# Fitting an antibody Fv to the bacterial UPF0102 protein A3J42_04385

The antibody covers one face of a helix on the bacterial UPF0102 protein A3J42_04385, along with neighboring strands and loops. This surface mixes hydrophobic side chains, charged groups and exposed backbone.

Target: MTDRKSLGRKGEDIACKALKRDRYKIVEKNYRCRQGEIDIIAEDKGKVLCFVEVKAKSSTGFGLPEEAVTRRKQSKIQAAAFSYIESKGLKSRAMRFDVVSVDLVSLVSRIIKNAFDADM

Starting Fv: VH: QVQLVQSGAEVKKPGASVKVSCKASGYTFTNHLINWVRQAPGQGLEWMGDISPLSGKTQYDKKFQGRVTMTRDTSISTAYMELSRLRSDDTAVYYCARASLSNGFIFIIDVWGQGTTVTVSS VL: DIQMTQSPSFLSASVGDRVTITCRASQGIDENLAWYQQKPEKAPKRLIYAADYLDSGVPSRFSGSGSGTEFTLTISSLQPEDFATYYCQQSKSDLWTFGQGTKLEIK

Structure prediction before any mutation:
Amino acid sequence: MTDRKSLGRKGEDIACKALKRDRYKIVEKNYRCRQGEIDIIAEDKGKVLCFVEVKAKSSTGFGLPEEAVTRRKQSKIQAAAFSYIESKGLKSRAMRFDVVSVDLVSLVSRIIKNAFDADM
Amino acid sequence: QVQLVQSGAEVKKPGASVKVSCKASGYTFTNHLINWVRQAPGQGLEWMGDISPLSGKTQYDKKFQGRVTMTRDTSISTAYMELSRLRSDDTAVYYCARASLSNGFIFIIDVWGQGTTVTVSS
Amino acid sequence: DIQMTQSPSFLSASVGDRVTITCRASQGIDENLAWYQQKPEKAPKRLIYAADYLDSGVPSRFSGSGSGTEFTLTISSLQPEDFATYYCQQSKSDLWTFGQGTKLEIK
Repeated sequence: MTDRKSLGRKGEDIACKALKRDRYKIVEKNYRCRQGEIDIIAEDKGKVLCFVEVKAKSSTGFGLPEEAVTRRKQSKIQAAAFSYIESKGLKSRAMRFDVVSVDLVSLVSRIIKNAFDADM
Repeated sequence: QVQLVQSGAEVKKPGASVKVSCKASGYTFTNHLINWVRQAPGQGLEWMGDISPLSGKTQYDKKFQGRVTMTRDTSISTAYMELSRLRSDDTAVYYCARASLSNGFIFIIDVWGQGTTVTVSS
Repeated sequence: DIQMTQSPSFLSASVGDRVTITCRASQGIDENLAWYQQKPEKAPKRLIYAADYLDSGVPSRFSGSGSGTEFTLTISSLQPEDFATYYCQQSKSDLWTFGQGTKLEIK
């Protein structure tokens, strides 16, 4: 069994492929700042700037719905998105927070658009 | 609860300056823009500019460039707007307003302060 | 600069009427438009953002539509508390602008 870093990178690679298949353009991966981090930054339909969290699981044991991103994680993603937008002068761009759920056993992924709001 | 509380009313003479404060509470001050909007008596809303509390970076409407200065103090979650060389037509209610990230937009005003009346008279 | 022009500037209507206010942008702004309500001596209150998204707690009789350069705010059945001034505001550019306002009076 691979370590958590290897599973994270595998999940992100699968997520990038799923996003590209759904016509997203990948802008940047693994953006980090003092306030937080963003797994993938992409454009949907050439217009919407999407801040994407990848949730990868190595288990298929439970038929549970995908877990929502925790409020604490949402807050960190929002802070990192604000930092990215300000650093790039993108105040007027439409934006969205998406989640890609990845099952590392089946290699199935799902894109969940508008997974949470920015103003939380 | 998200709140913006502004300093009290001011009466000034032409040529003076005024500095209005806007204290934020109930949210992470550095993750949201602060806008300043004024409204002269019987008139519409006029956007003056904004400030990012994260970086201190500002943008001013051309009408106010050279007379307005927007600042902030992150240690007390407070934004400031200073307007210099006041004229009688600067008499207005001055609002601070929070702009937040929202679905479909990067920044949208969602919370307004109560307003600060500034009267400029000789 | 993107200029926002509202029409009409004044509107008088009766309770129960359907009211429509329009806002035109001097250039395309996609869906980057918000509507605000302001009552006398009060701060403005957001009603609608992104052209047609109703803000939380706003009555369903309010609706917005439009994209590009032409936008409308509709009140389907006017109530006494809807007496106010209404403003549109564009957020397409970094330099935001408001429309001049539409004062709605109830007969």

Numbering runs sequentially along each chain, without an antibody numbering scheme. Binder residues are marked VH or VL, and unmarked residues belong to the target. All structures and binding outcomes here come from computation, not measurement.

In the starting model, VH Leu33, VH Leu54, VH Leu101 and VH Phe107 surround Phe82 on the target helix. VH Asp50 forms a salt bridge with Lys91, while VH Ser52 and VH Ser55 hydrogen-bond to Glu86. Each mutant is compared with the parent sequence, the best design up to that point.

## 1. VH p.Leu33Phe/p.Ser100Thr/p.Asn103Ser

What follows from one swap in CDR-H1 and two in CDR-H3?

Prediction: The calculation favors this mutant, which becomes the parent sequence.

VH Phe33 packs against Phe82 and Lys91 as leucine did, perhaps more fully with its broad ring. VH Thr100 newly grazes Asp119. VH Ser103 still touches Asp117 but hydrogen-bonds to Asn114 instead, and VH Leu101 gains contact with Phe97. No single swap can be credited.

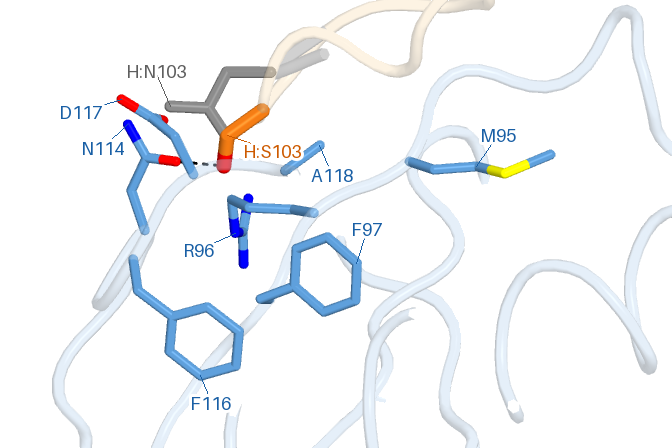
VH p.Asn103Ser is shown with the old side chain gray, the new one orange and target residues, including Asn114 and Asp117, blue. The close-ups each come from a single predicted structure, whose polar contacts are dashed; the text follows the consensus of the predictions, so the two can differ.

## 2. VH p.Leu101Phe/p.Phe105His

How does CDR-H3 respond to gaining one ring and making another more polar?

Prediction: Predicted binding is improved, and both swaps are kept.

VH Phe101 meets the same Met95, Phe97 and Ala118 as leucine, and may fill this hydrophobic patch better. VH His105 retains a backbone hydrogen bond with Met95, which needs no particular side chain. The two contributions are not separated here.

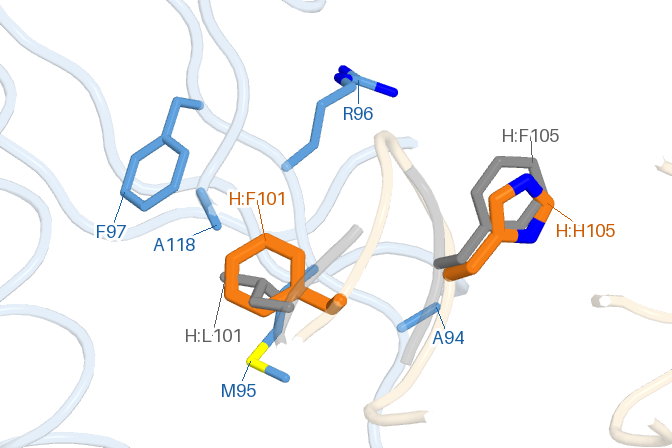
VH p.Leu101Phe/p.Phe105His appears with target Met95, Phe97 and Ala118.

## 3. VH p.Phe33Leu/p.His105Phe

What if these CDR-H1 and CDR-H3 positions return to their starting residues?

Prediction: The pair is strongly disfavored by the calculation and is dropped.

In the parent sequence, VH Phe33 lies against Phe82 and Lys91, and VH His105 bonds to the Met95 backbone. The mutant cannot be placed reliably on the target, so contacts cannot explain why residues present at the start fare so poorly here.

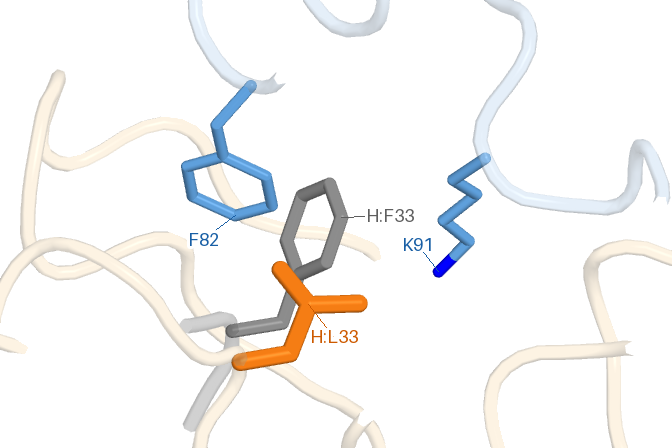
VH p.Phe33Leu is drawn beside target Phe82 and Lys91.

## 4. VH p.Thr30Asn/p.Phe33Leu and VL p.Lys92Tyr

How does the same leucine fare with other swaps in CDR-H1 and CDR-L3?

Prediction: This mutant scores far below the parent sequence, which stays.

Beforehand, VH Thr30 grazes Phe82 and VL Lys92 makes a backbone hydrogen bond to Ser92. Afterward, the modelled arrangement is uncertain. Sharing VH Leu33 with mutant 3 suggests that the ring against Phe82 and Lys91 matters, though neither mutant isolates it.

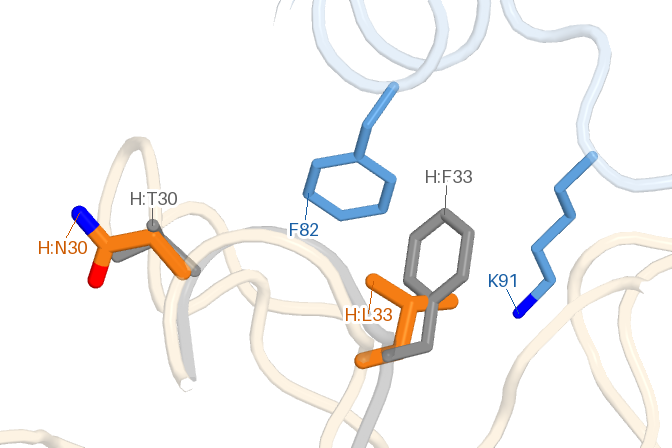
VH p.Thr30Asn/p.Phe33Leu is shown with target Phe82 and Lys91.

## 5. VH p.Ser52Thr/p.Lys57Ile and VL p.Asp94Glu

What comes of branched side chains in CDR-H2 and a longer acid in CDR-L3?

Prediction: The set is predicted to be highly deleterious and is discarded.

In the parent sequence, VH Ser52 touches Phe82 and hydrogen-bonds to Glu86, VH Lys57 brushes Glu86, and VL Asp94 hydrogen-bonds to Ser92. Added bulk or length might upset these short polar links, but the mutant yields no dependable complex to inspect.

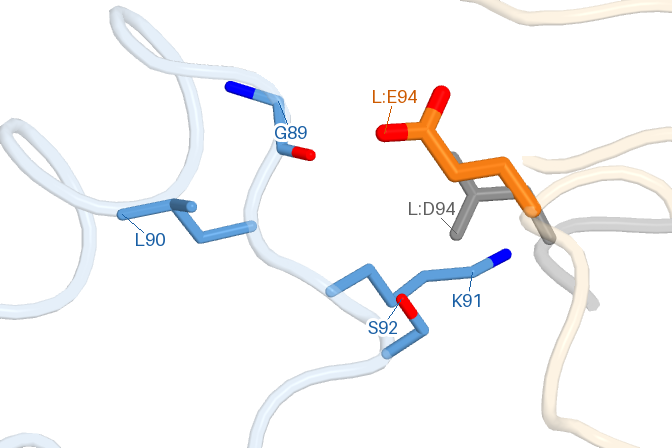
VL p.Asp94Glu appears near target Lys91 and Ser92.

## 6. VH p.Ser103Asn

Does restoring asparagine in CDR-H3 matter?

Prediction: Predicted binding is essentially unchanged, and serine stays.

Serine's hydrogen bonds to Asn114 and Asp117 give way to glancing contacts with those residues and Met95. VH Ser52 also loses its packing with Phe82, and VH Leu54 with Gln35. These losses cost little, hinting that mutant 1 owes its gain to its other swaps.

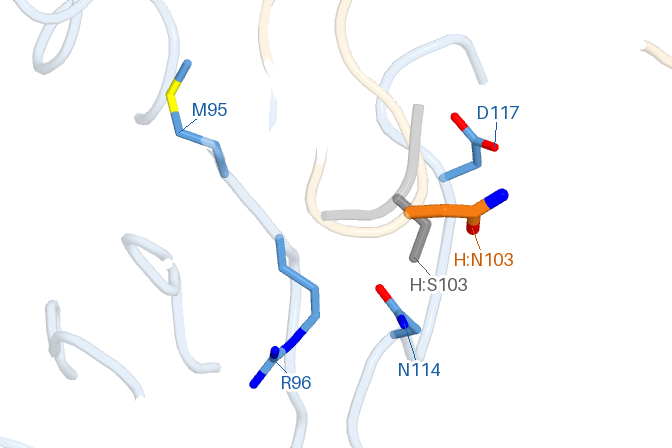
VH p.Ser103Asn is drawn with target Met95, Asn114 and Asp117.

## 7. VH p.Ile106Ala

What happens when a bulky CDR-H3 side chain shrinks to a methyl group?

Prediction: The swap is expected to help and joins the parent sequence.

Alanine keeps isoleucine's contacts with Ser92 and Arg93 but gives up Ala94. Next door, VH Phe107 gains a backbone-to-backbone hydrogen bond with Lys91. The smaller residue plausibly lets the two main chains settle together.

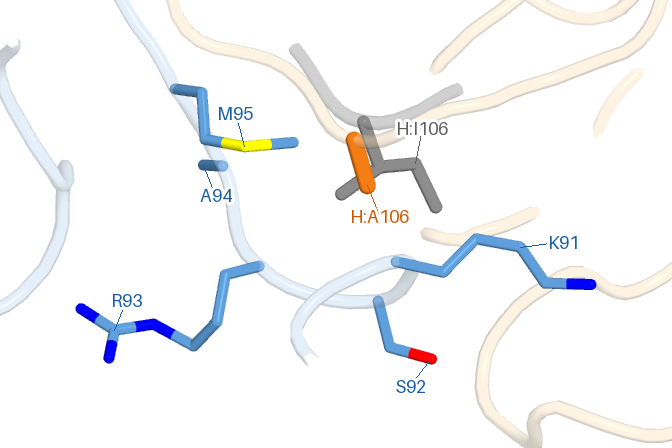
VH p.Ile106Ala is shown alongside target Lys91 through Met95.

## 8. VH p.Phe107Tyr

What does a hydroxyl do on this CDR-H3 ring?

Prediction: It is predicted to be neutral, so phenylalanine remains.

Either ring rests against Phe82, Ile85, Lys91 and Met95, with the backbone bond to Lys91 intact. VL Lys92 loses its bond to Ser92. The shared aromatic ring appears to do the work.

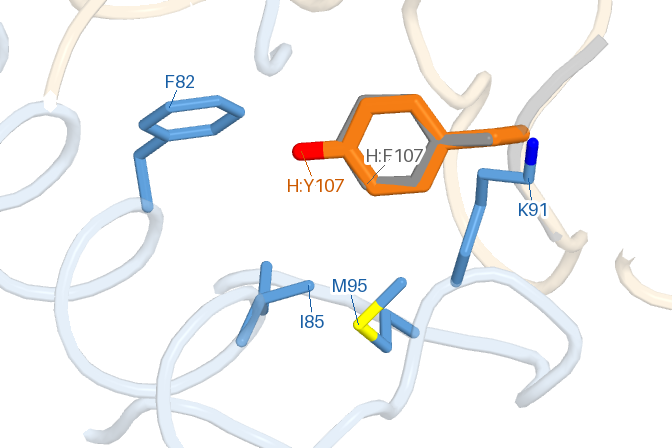
VH p.Phe107Tyr appears among target Phe82, Ile85, Lys91 and Met95.

## 9. VH p.Thr28Ser/p.Gly104Asn/p.His105Phe

How does a smaller CDR-H1 residue combine with two larger ones in CDR-H3?

Prediction: The mutant scores about level with the parent sequence and is not adopted.

VH Ser28 brushes Met120 as well as Ser75. VH Asn104 adds hydrogen bonds to Arg96 and Asn114, and both CDR-H3 positions keep their backbone bonds with Met95. New polar contacts may only repay the cost of displacing water. Tolerance of VH Phe105 here further implicates VH Leu33 in mutant 3.

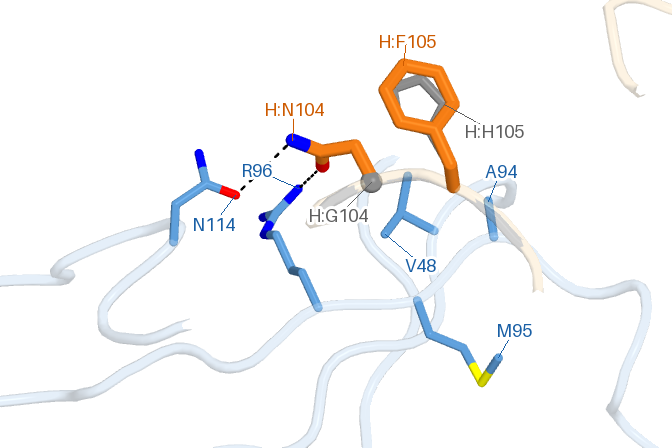
VH p.Gly104Asn/p.His105Phe is drawn with target Met95, Arg96 and Asn114.

## 10. VH p.Thr30Trp/p.Thr100Phe/p.Phe101Met

What if threonines in CDR-H1 and CDR-H3 become aromatic while an existing ring becomes methionine?

Prediction: Predicted binding is reduced, and the parent sequence stands.

Where the threonines made only faint contact, VH Trp30 packs against Gln35 and Ala79, and VH Phe100 against Ala118 and Met120. VH Met101 keeps Met95 and Phe97 but loses Ala118, and VH Ser103 stops packing against Asn114. Losing the VH Phe101 ring may outweigh the added contacts, though any of the swaps could be responsible.

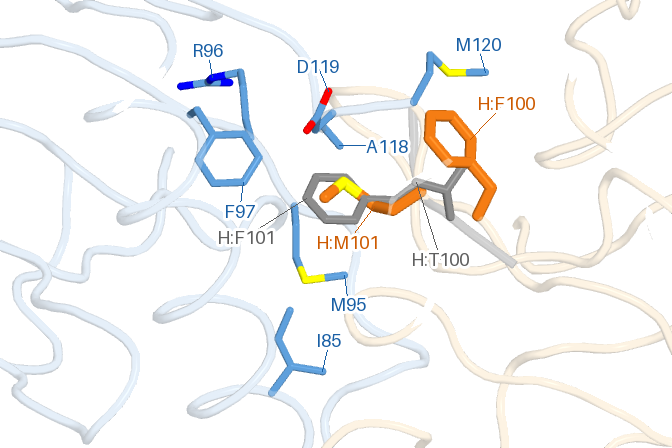
VH p.Thr100Phe/p.Phe101Met is shown with target Met95, Phe97, Ala118 and Met120.

## 11. VL p.Lys92Tyr

Does trading a CDR-L3 charge for a ring make a difference?

Prediction: Computed binding is about the same, and lysine is retained.

The backbone hydrogen bond to Ser92 survives, which may explain why the side chain matters little. VH Ser103 loses packing with Asn114. This swap alone is unlikely to account for mutant 4.

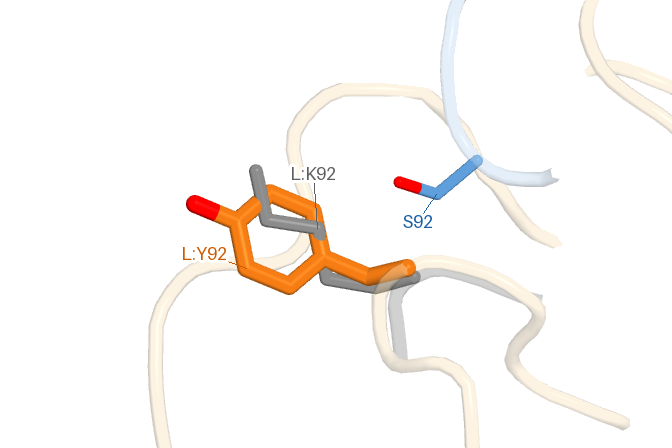
VL p.Lys92Tyr appears beside target Ser92.

## 12. VL p.Ser93Gln

What about a longer polar side chain at the next CDR-L3 position?

Prediction: The swap is expected neither to help nor to hurt, and is left out.

Serine only skims Ser92, and glutamine finds no lasting partner. VH Ser103 loses packing with Asn114, and VL Asp94 its backbone bond to Lys91. The position seems peripheral.

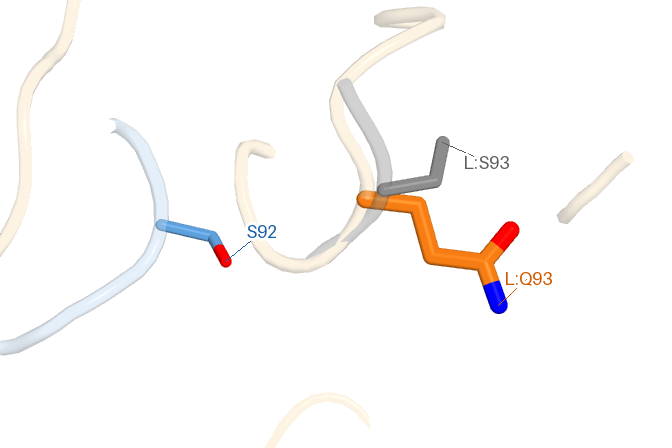
VL p.Ser93Gln is drawn near target Ser92.

## 13. VH p.Ser102Pro

How does CDR-H3 take a proline?

Prediction: Proline is predicted to be beneficial and is carried forward.

Like serine, it hardly reaches Met95. Elsewhere, VH Asn31 and VH Thr100 gain hydrogen bonds to the backbones of Met120 and Ala118, respectively, while VH Leu54 loses packing with Glu86 and VH Ser103 with Asn114. Proline restricts backbone rotation and may hold the loop in a shape suited to the target's C-terminal tail.

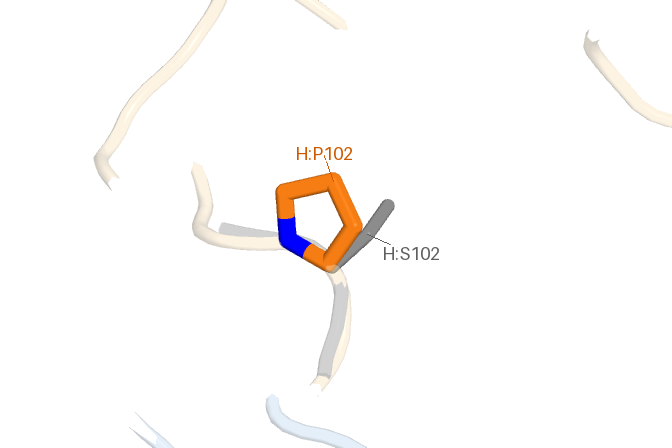
VH p.Ser102Pro is shown with no target residue near enough to draw.

## 14. VH p.Phe33Tyr/p.Phe107Tyr

What if rings in both CDR-H1 and CDR-H3 carry hydroxyls?

Prediction: The calculation has no clear preference, so both phenylalanines stay.

Both tyrosines preserve the earlier contacts, including those with Phe82 and Lys91, suggesting that either ring type fits. VH Thr28 gains a bond to the Met120 backbone, while contacts lapse between VH His32 and Asp119, VH Thr100 and Ala118, and VL Asp94 and Lys91.

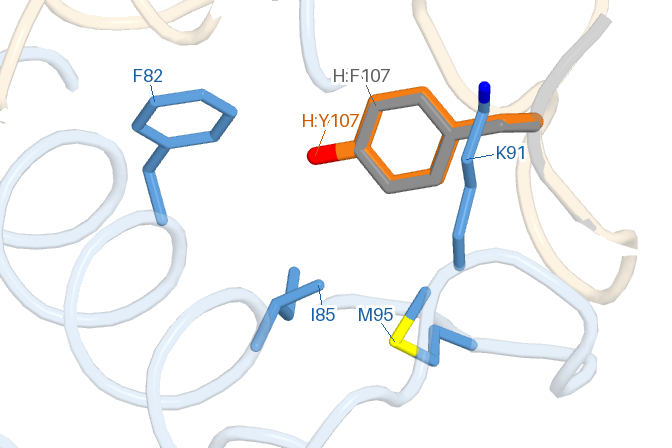
VH p.Phe107Tyr appears with target Phe82, Ile85, Lys91 and Met95.

## 15. VH p.Ser103Tyr

What is the effect of a large ring in place of this CDR-H3 serine?

Prediction: The swap is expected to hurt and is not kept.

Tyrosine lies against Asn114, Phe116 and Asp117 but gives up serine's hydrogen bond to Asn114, and VH Asn31 loses its bond to Met120. Asparagine also drops the Asn114 bond, without penalty, so bulk is the likelier cause.

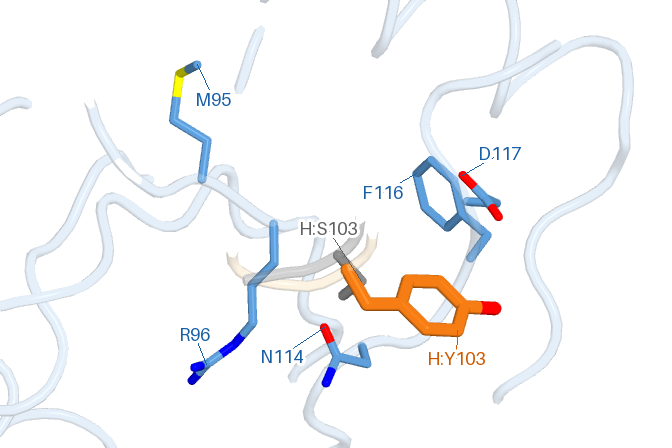
VH p.Ser103Tyr is drawn with target Asn114, Phe116 and Asp117.

## 16. VH p.Phe101Leu

What happens when this CDR-H3 position alone returns to leucine?

Prediction: The mutant scores below the parent sequence, so phenylalanine stays.

Leucine keeps Met95 but loses Phe97 and Ala118. The bonds from VH Asn31 and VH Thr100 to the target's tail disappear, although VH Leu54 regains Glu86. This isolates the ring's value, which probably lies in spanning the hydrophobic patch.

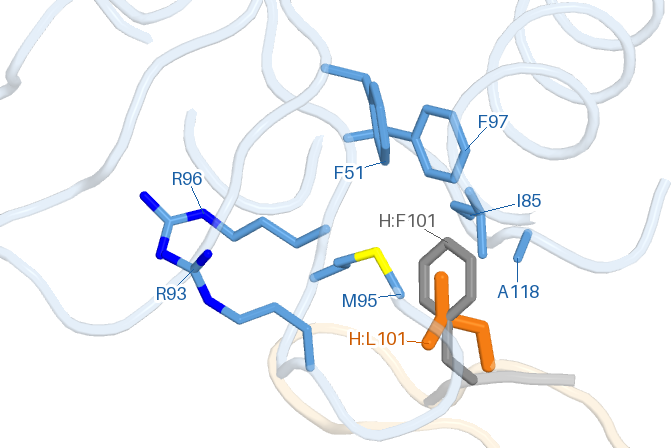
VH p.Phe101Leu is shown with target Met95, Phe97 and Ala118.

## What the predictions favor

Mutant 13 is the overall best, with predicted binding far above the start and a confidently modelled interface. It carries VH p.Leu33Phe/p.Ser100Thr/p.Leu101Phe/p.Ser102Pro/p.Asn103Ser/p.Phe105His/p.Ile106Ala, with VL unchanged.

Final Fv: VH: QVQLVQSGAEVKKPGASVKVSCKASGYTFTNHFINWVRQAPGQGLEWMGDISPLSGKTQYDKKFQGRVTMTRDTSISTAYMELSRLRSDDTAVYYCARATFPSGHAFIIDVWGQGTTVTVSS VL: DIQMTQSPSFLSASVGDRVTITCRASQGIDENLAWYQQKPEKAPKRLIYAADYLDSGVPSRFSGSGSGTEFTLTISSLQPEDFATYYCQQSKSDLWTFGQGTKLEIK

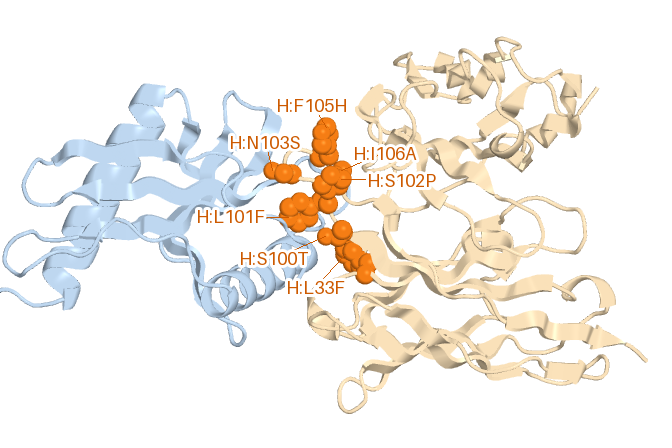
The whole final complex shows the target in pale blue, the binder in pale orange and side chains that differ from the start as orange spheres.

The predictions favor aromatic rings on two patches: VH Phe101 against Met95, Phe97 and Ala118, and phenylalanine or tyrosine at VH positions 33 and 107 against Phe82 and Lys91. Around them, the best model retains VH Asp50 opposite Lys91, VH Ser52 and VH Ser55 opposite Glu86, and backbone bonds from VH positions 104 and 105 to Met95. A small VH Ala106 and a rigid VH Pro102 are also favored, apparently because they help other residues reach the target's backbone.

The calculations argue against leucine at VH position 101, a bulky ring at VH position 103 and, less directly, leucine at VH position 33. Changing VH Ser52, VH Lys57 and VL Asp94 together is also disfavored, while extra contacts alone do not reliably improve predicted binding.